User: How does this 65-residue minibinder sit on its target, a putative restriction endonuclease domain-containing protein from Kribbella?

Target, possibly one domain of the protein: MEVVHTLQPGAFTLADLDELPDDGMRYELVDGQLLVTPAPLAIHQRVAGHLFVRLLDGCPEDLEVFFAPFDFRPSKQRSLQPDLLVCRAEDVRPKGVEFCPLLLAVEILSPSTRMTDLLLKRGLYEEAGVTSYWLIDPEAETLTALELVDGVYLERAAVKAGETFRADLPFPVEISPSELVQKVNRSAG

Starting design: MKEIYKVQIPDDFKYDRVKESNGRLFVLYERDDGLYAVEIIKMPNPDPTISVDVDGRYVVVELED

Computed backbone of the complex, before any changes:
Amino acid sequence: MEVVHTLQPGAFTLADLDELPDDGMRYELVDGQLLVTPAPLAIHQRVAGHLFVRLLDGCPEDLEVFFAPFDFRPSKQRSLQPDLLVCRAEDVRPKGVEFCPLLLAVEILSPSTRMTDLLLKRGLYEEAGVTSYWLIDPEAETLTALELVDGVYLERAAVKAGETFRADLPFPVEISPSELVQKVNRSAG
Amino acid sequence: MKEIYKVQIPDDFKYDRVKESNGRLFVLYERDDGLYAVEIIKMPNPDPTISVDVDGRYVVVELED
Repeated sequence: MEVVHTLQPGAFTLADLDELPDDGMRYELVDGQLLVTPAPLAIHQRVAGHLFVRLLDGCPEDLEVFFAPFDFRPSKQRSLQPDLLVCRAEDVRPKGVEFCPLLLAVEILSPSTRMTDLLLKRGLYEEAGVTSYWLIDPEAETLTALELVDGVYLERAAVKAGETFRADLPFPVEISPSELVQKVNRSAG
Repeated sequence: MKEIYKVQIPDDFKYDRVKESNGRLFVLYERDDGLYAVEIIKMPNPDPTISVDVDGRYVVVELED
């Protein structure tokens, strides 16, 4: 006996996402569709770690800094895992930040995620009211900072290799993209 | 027993592959903005014979015990 099932993508829920196996992939939910991203490379982790330290050092008491995996769920149809985020401390829940905007989302570009971060996630964070969106390219050693103005992202800065970004939002902090990619030589004095 | 899953891939996407993870079977499909998945089944039997064919906008996944 032959049994035939017809399936269409678009019916994935938060409950379905929470039941997925831990298989080393990053899973994100976008309006019923399950977005899949492979594990990050060493350079991606180096940049994320260095940036986390810079953000944490400057972070005021009423804000918190997190790094992936940590869920940002702006709606019941969307669950995202920005590489780093800044949110109000009062908005933090045990499993993530739900139904309120972030102050900052950061995506660190990789070949497998470049178009996702430049196109798809830009629109998702914009719609979610995320105040600042930073895109860091480890290969080019650049940082693009977008800021939400009247519901639309506008370019606040395009920082090149060797330059320093002086951010005002989410709080005063200086970021050198070239320093984020480098292994710090502590013995060089 | 033979079960057939016909997965309708949206117009601007293309089939990538079938992926098994912890007894769950997914069809992966992609567009220029990312790689996506749809779950077919939590497999009741380990190690079925899996065959895949693409027929227009459908990915046809066949499972045989």

Advisor: All structures and binding outcomes here are computed, not measured. Two binder strands pair with the target through backbone hydrogen bonds. In strand 1, K2, I4, K6 and Q8 run along target V3, H5 and L7. In strand 4, L35 and A37 pair with target V36 and L34. Binder P10, Y29 and V38 gather around target P9, while residues in and between strands 2 and 3 meet the target stretch from E19 to D23. This design is the current lead until a variant scores above it.

User: What does K6R do in the binder's first strand?

Advisor: It is predicted to be neutral, so the current lead stays. Like lysine, arginine rests against target V4 and makes backbone hydrogen bonds with target H5 and L7. Either long, positive side chain appears to serve.

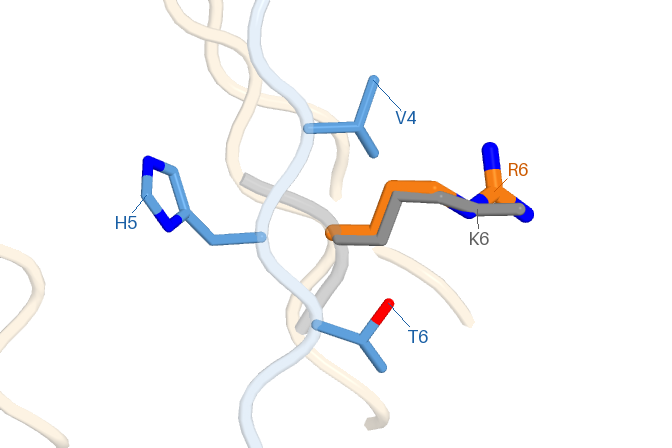
Binder K6R beside target V4, H5 and T6, with the old side chain gray, the new one orange and target residues blue. Only one of the repeated predictions is pictured each time, with dashes for its possible hydrogen bonds; the text follows the consensus of the predictions, so the two can differ.

User: And A37F, in strand 4?

Advisor: Computed binding drops sharply. Alanine touches target L34 and pairs with its backbone, whereas the phenylalanine variant cannot be placed reliably. A ring probably needs more room than these paired strands allow.

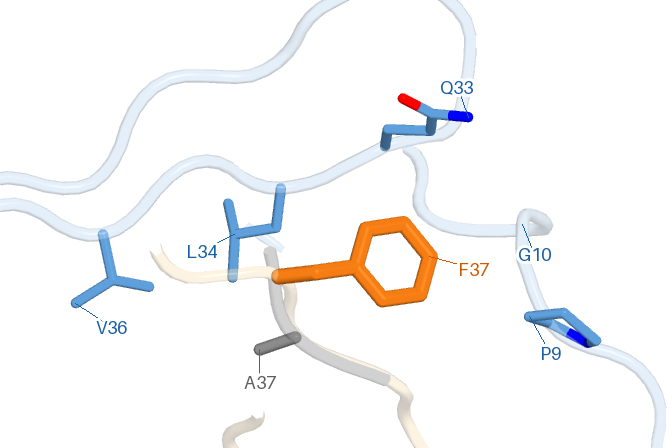
Binder A37F with target P9, G10, Q33, L34 and V36.

User: How does R24K, in strand 3, fare?

Advisor: It scores below the current lead. Lysine keeps the hydrogen bond to the backbone of target E19 but loses arginine's packing against target E19, L20 and P21. Binder K42 also loses its salt bridge to target E19, though binder V7 gains contact with target P9. Arginine's broad, flat tip may offer packing that charge alone cannot replace.

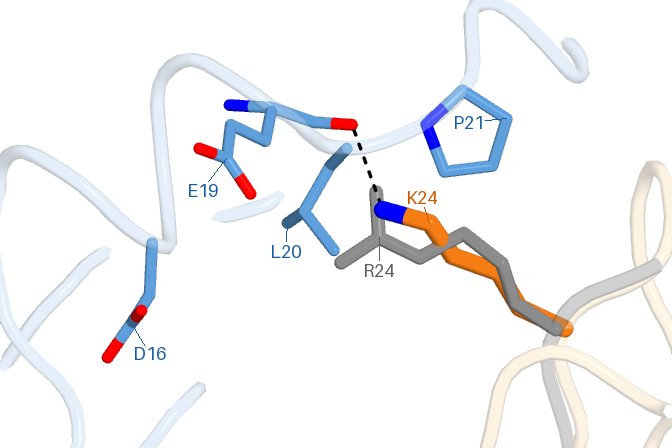
Binder R24K near target D16, E19, L20 and P21.

User: What about S21Q together with A37I?

Advisor: This is a much poorer predicted binder. In the current lead, S21 on strand 2 hydrogen-bonds to target D23 and A37 lies against target L34; the variant's contacts are uncertain. Crowding at binder position 37 would agree with A37F, but either replacement could contribute.

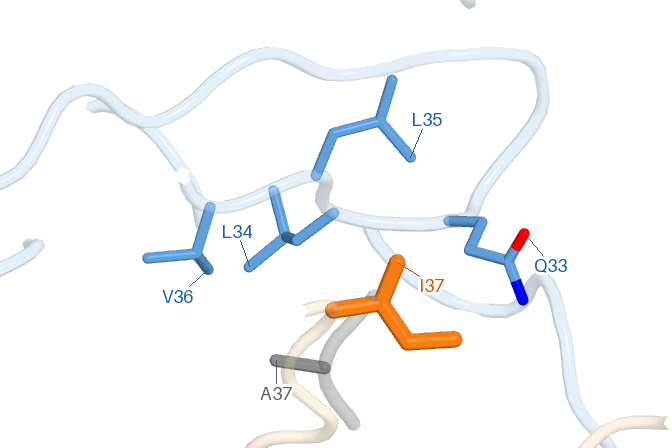
Binder A37I alongside target Q33 through V36.

User: Suppose K6H is combined with R24K.

Advisor: The pair is predicted to be deleterious. No dependable arrangement emerges to show whether binder position 6 still touches target V4, or position 24 target E19. R24K already scores lower alone, so histidine's share is unclear.

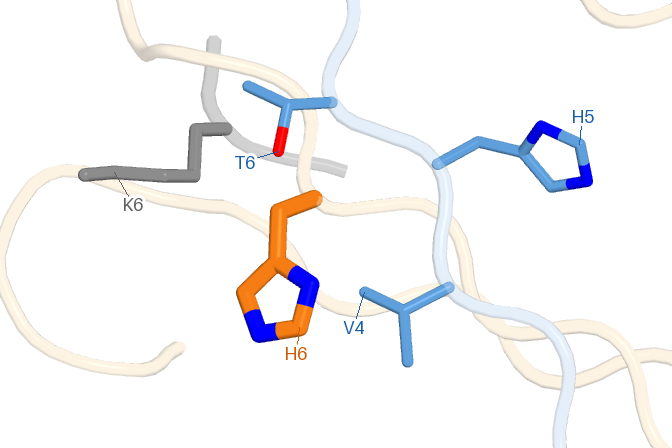
Binder K6H next to target V4, H5 and T6.

User: What happens with F13P and Y58G?

Advisor: The variant scores far below the current lead. Binder F13, in a loop, only grazes target Q33, as Y58 in strand 6 does target T6, so these contacts hardly explain why the binding mode becomes uncertain. Proline restricts a backbone and glycine loosens it, so the binder's own fold may suffer.

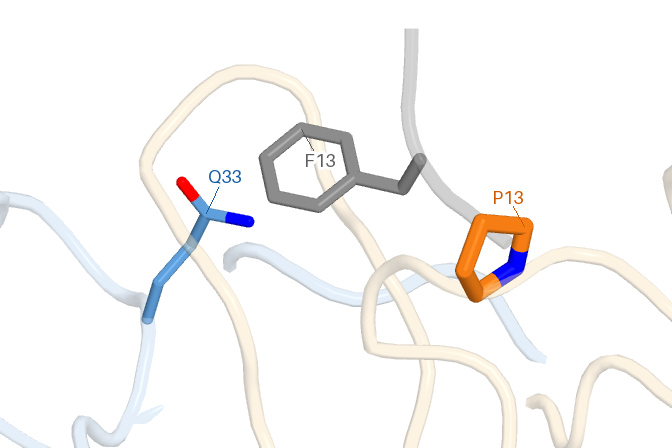
Binder F13P near target Q33, with the variant laid onto the earlier design's pose.

User: And P10V, just after strand 1?

Advisor: A much weaker binder is expected. Binder P10 nestles against target P9, and with valine the complex is poorly defined. Both side chains are nonpolar, which suggests that proline's ring shape or its hold on the loop matters.

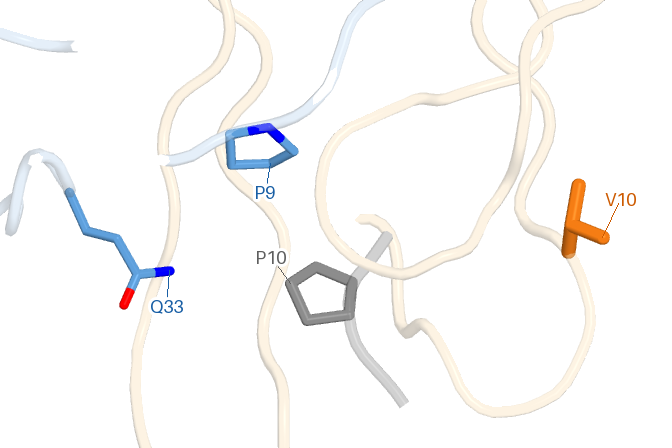
Binder P10V with target P9 and Q33, superimposed on the earlier design's pose.

User: What is the effect of Y36A, in strand 4?

Advisor: Computed binding goes down. Tyrosine lies across target Q33, L34 and L35, while the alanine variant has no trustworthy placement. A methyl group is probably too small to cover that surface.

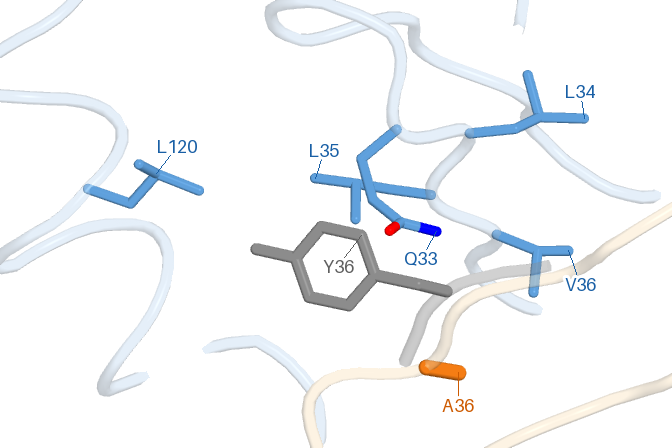
Binder Y36A with target Q33 through V36 and L120.

User: How about Y36F with E39P, in the same strand?

Advisor: This variant scores above the current lead and takes its place. Phenylalanine keeps the packing against target Q33, L34 and L35, so the hydroxyl seems dispensable. Proline settles against target F12, which glutamate only brushes, plausibly a better match for that nonpolar ring.

Elsewhere, binder E3 gains a hydrogen bond to target H5, and binder D33 and V38 gain contact with target L119 and L7, respectively. Binder N22 leaves target P21, and binder R24 and K42 lose their polar links to target E19. Neither replacement can be credited alone.

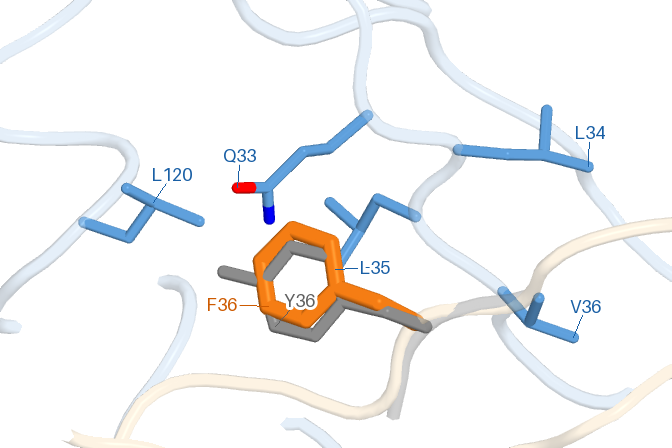
Binder Y36F with target Q33 through V36 and L120.

User: On that background, what do K2Y and I40F do?

Advisor: Together they are predicted to be strongly deleterious. Binder K2 pairs with the backbone of target M1 and V3 and forms a salt bridge with target E2, while binder loop residue I40 scarcely reaches target L7. The new interface is unresolved; lost charge, added bulk or both could be responsible.

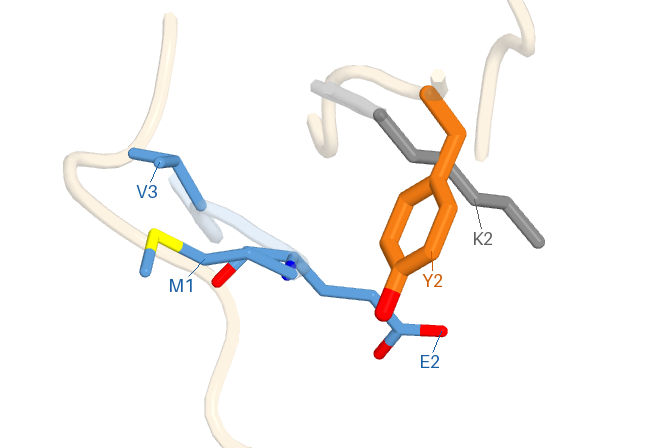
Binder K2Y beside target M1, E2 and V3, overlaid on the earlier design's pose.

User: What does V7Y do in strand 1?

Advisor: It gives a far poorer predicted binder. Valine sits against target L7, and with tyrosine no clear docking remains. A compact, branched side chain suits a strand, and the large ring may not fit here.

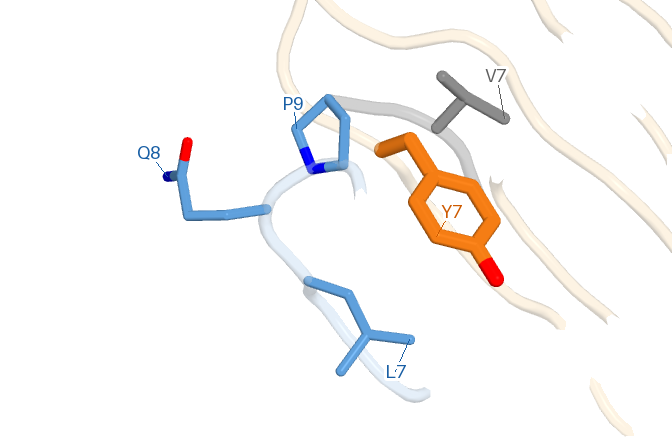
Binder V7Y near target L7, Q8 and P9.

User: And K6E with D33N?

Advisor: Computed binding falls steeply, leaving the new contacts in doubt. Binder K6 lies against target V4, while binder loop residue D33 makes a backbone hydrogen bond to target T116 and touches L119 and L120 in the same helix. One replacement reverses a charge and the other removes one, and their effects cannot be separated.

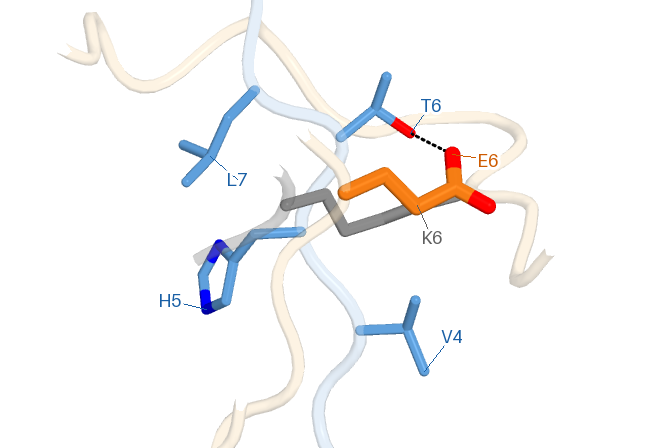
Binder K6E alongside target V4 through L7.

User: What comes of F26V, in strand 3?

Advisor: It is predicted to be beneficial and joins Y36F and E39P in the current lead. Phenylalanine contacts target L20, whereas valine contacts target M25. Binder S21 also meets M25 and shifts its hydrogen bond to the backbone of target D23. Binder N22 gains contact with that aspartate, while binder D33 loses target L119. The smaller side chain may let this target loop settle closer.

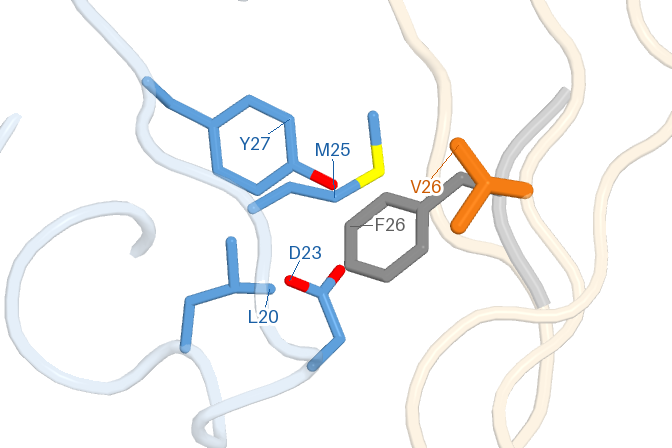
Binder F26V among target L20, D23, M25 and Y27.

User: How do the loop replacements D33G and I40R compare?

Advisor: The pair scores well below the current lead, a large loss. Beforehand, binder D33 meets target T116 and L120, and binder I40 rests on target L7; afterward the placement is unreliable. Glycine may loosen its loop, or arginine may put charge against a nonpolar surface.

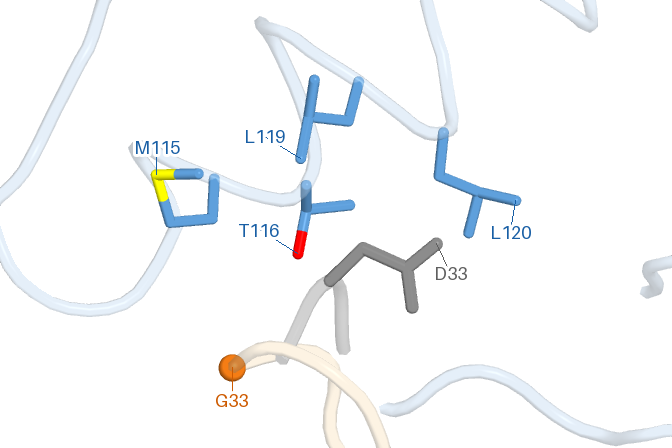
Binder D33G with target M115, T116, L119 and L120, laid onto the earlier design's pose.

User: What about A37L?

Advisor: It is expected to be a much weaker binder. Alanine now touches target Y27 while pairing with target L34, and leucine yields no convincing complex. Every variant with a larger residue here fares far worse, suggesting a tight space.

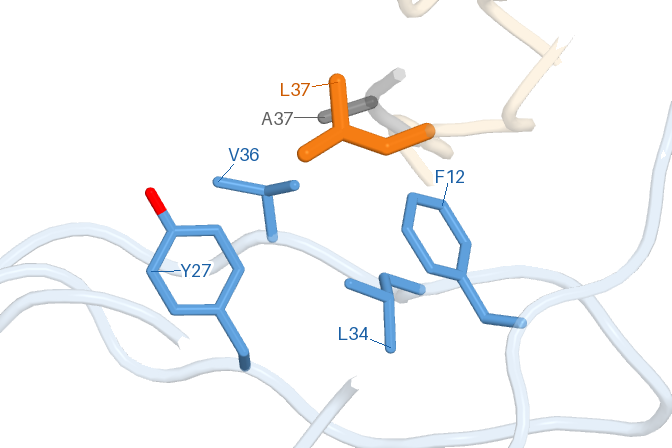
Binder A37L among target F12, Y27, L34 and V36.

User: And Y29Q, in strand 3?

Advisor: Computed binding goes down greatly. Tyrosine presses against target P9 and hydrogen-bonds to target Q33, but glutamine holds no lasting contact. Binder S21 and N22 also lose contacts around target D23 and M25. New links from binder R24 to target D16, R31 to target Q33 and F36 to target L120 do not compensate. Tyrosine probably supplies a reach and flat surface that glutamine lacks.

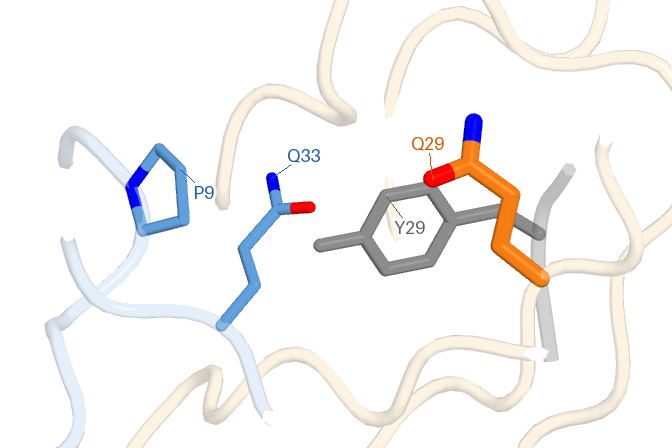
Binder Y29Q with target P9 and Q33.

User: What does I41P do, in the loop after strand 4?

Advisor: It makes a better predicted binder, which becomes the current lead. Isoleucine has no stable target contact, proline only skims target L7, and binder Q8 loses its hydrogen bonds to target L7 and Q8. The contacts do not explain the gain, though proline might stiffen the loop in a useful shape.

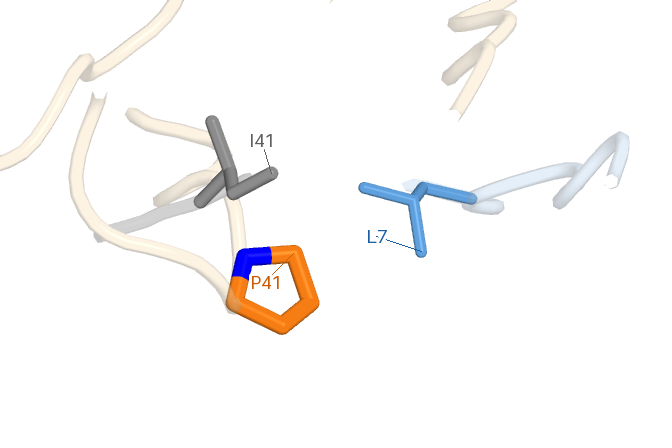
Binder I41P near target L7.

User: Which design is best overall?

Advisor: The one carrying F26V, Y36F, E39P and I41P. It scores far above the start, and its interface is predicted with confidence.

Final design: MKEIYKVQIPDDFKYDRVKESNGRLVVLYERDDGLFAVPIPKMPNPDPTISVDVDGRYVVVELED

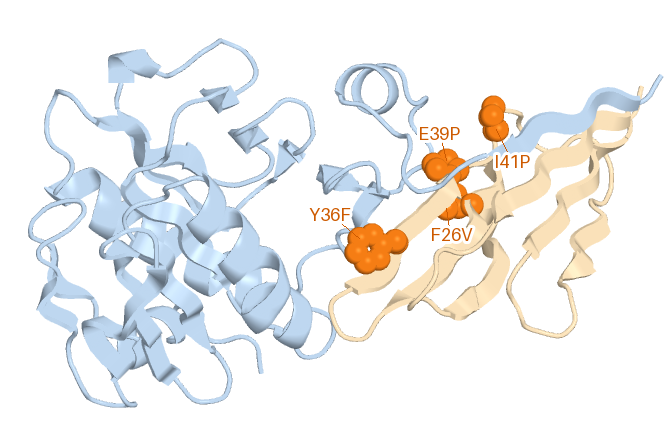
The whole final complex, with the target pale blue, the binder pale orange and side chains that differ from the start as orange spheres.

User: What does this target want from a binder?

Advisor: The predictions favor two paired strands: binder K2, I4 and K6 along target M1 to L7, and binder L35 and A37 against target V36 and L34. On those binder strands, they favor lysine or arginine at 6, compact valine at 7, an aromatic ring at 36 and small alanine at 37. Around target P9 they favor binder P10 and Y29, with the tyrosine also hydrogen-bonding to target Q33.

Binder V38 and P39 together cover a largely nonpolar patch of target L7, P9, F12, L20, Y27 and L34, although P39 is assessed only alongside F36. Valine is preferred to phenylalanine at binder position 26, proline to isoleucine at 41, and arginine to lysine at 24.

The predictions argue against bulk at binder positions 7 and 37 and against removing the rings at 10, 29 and 36. Charge changes at 2, 6, 33 and 40 also deserve caution, though that evidence comes only from paired replacements.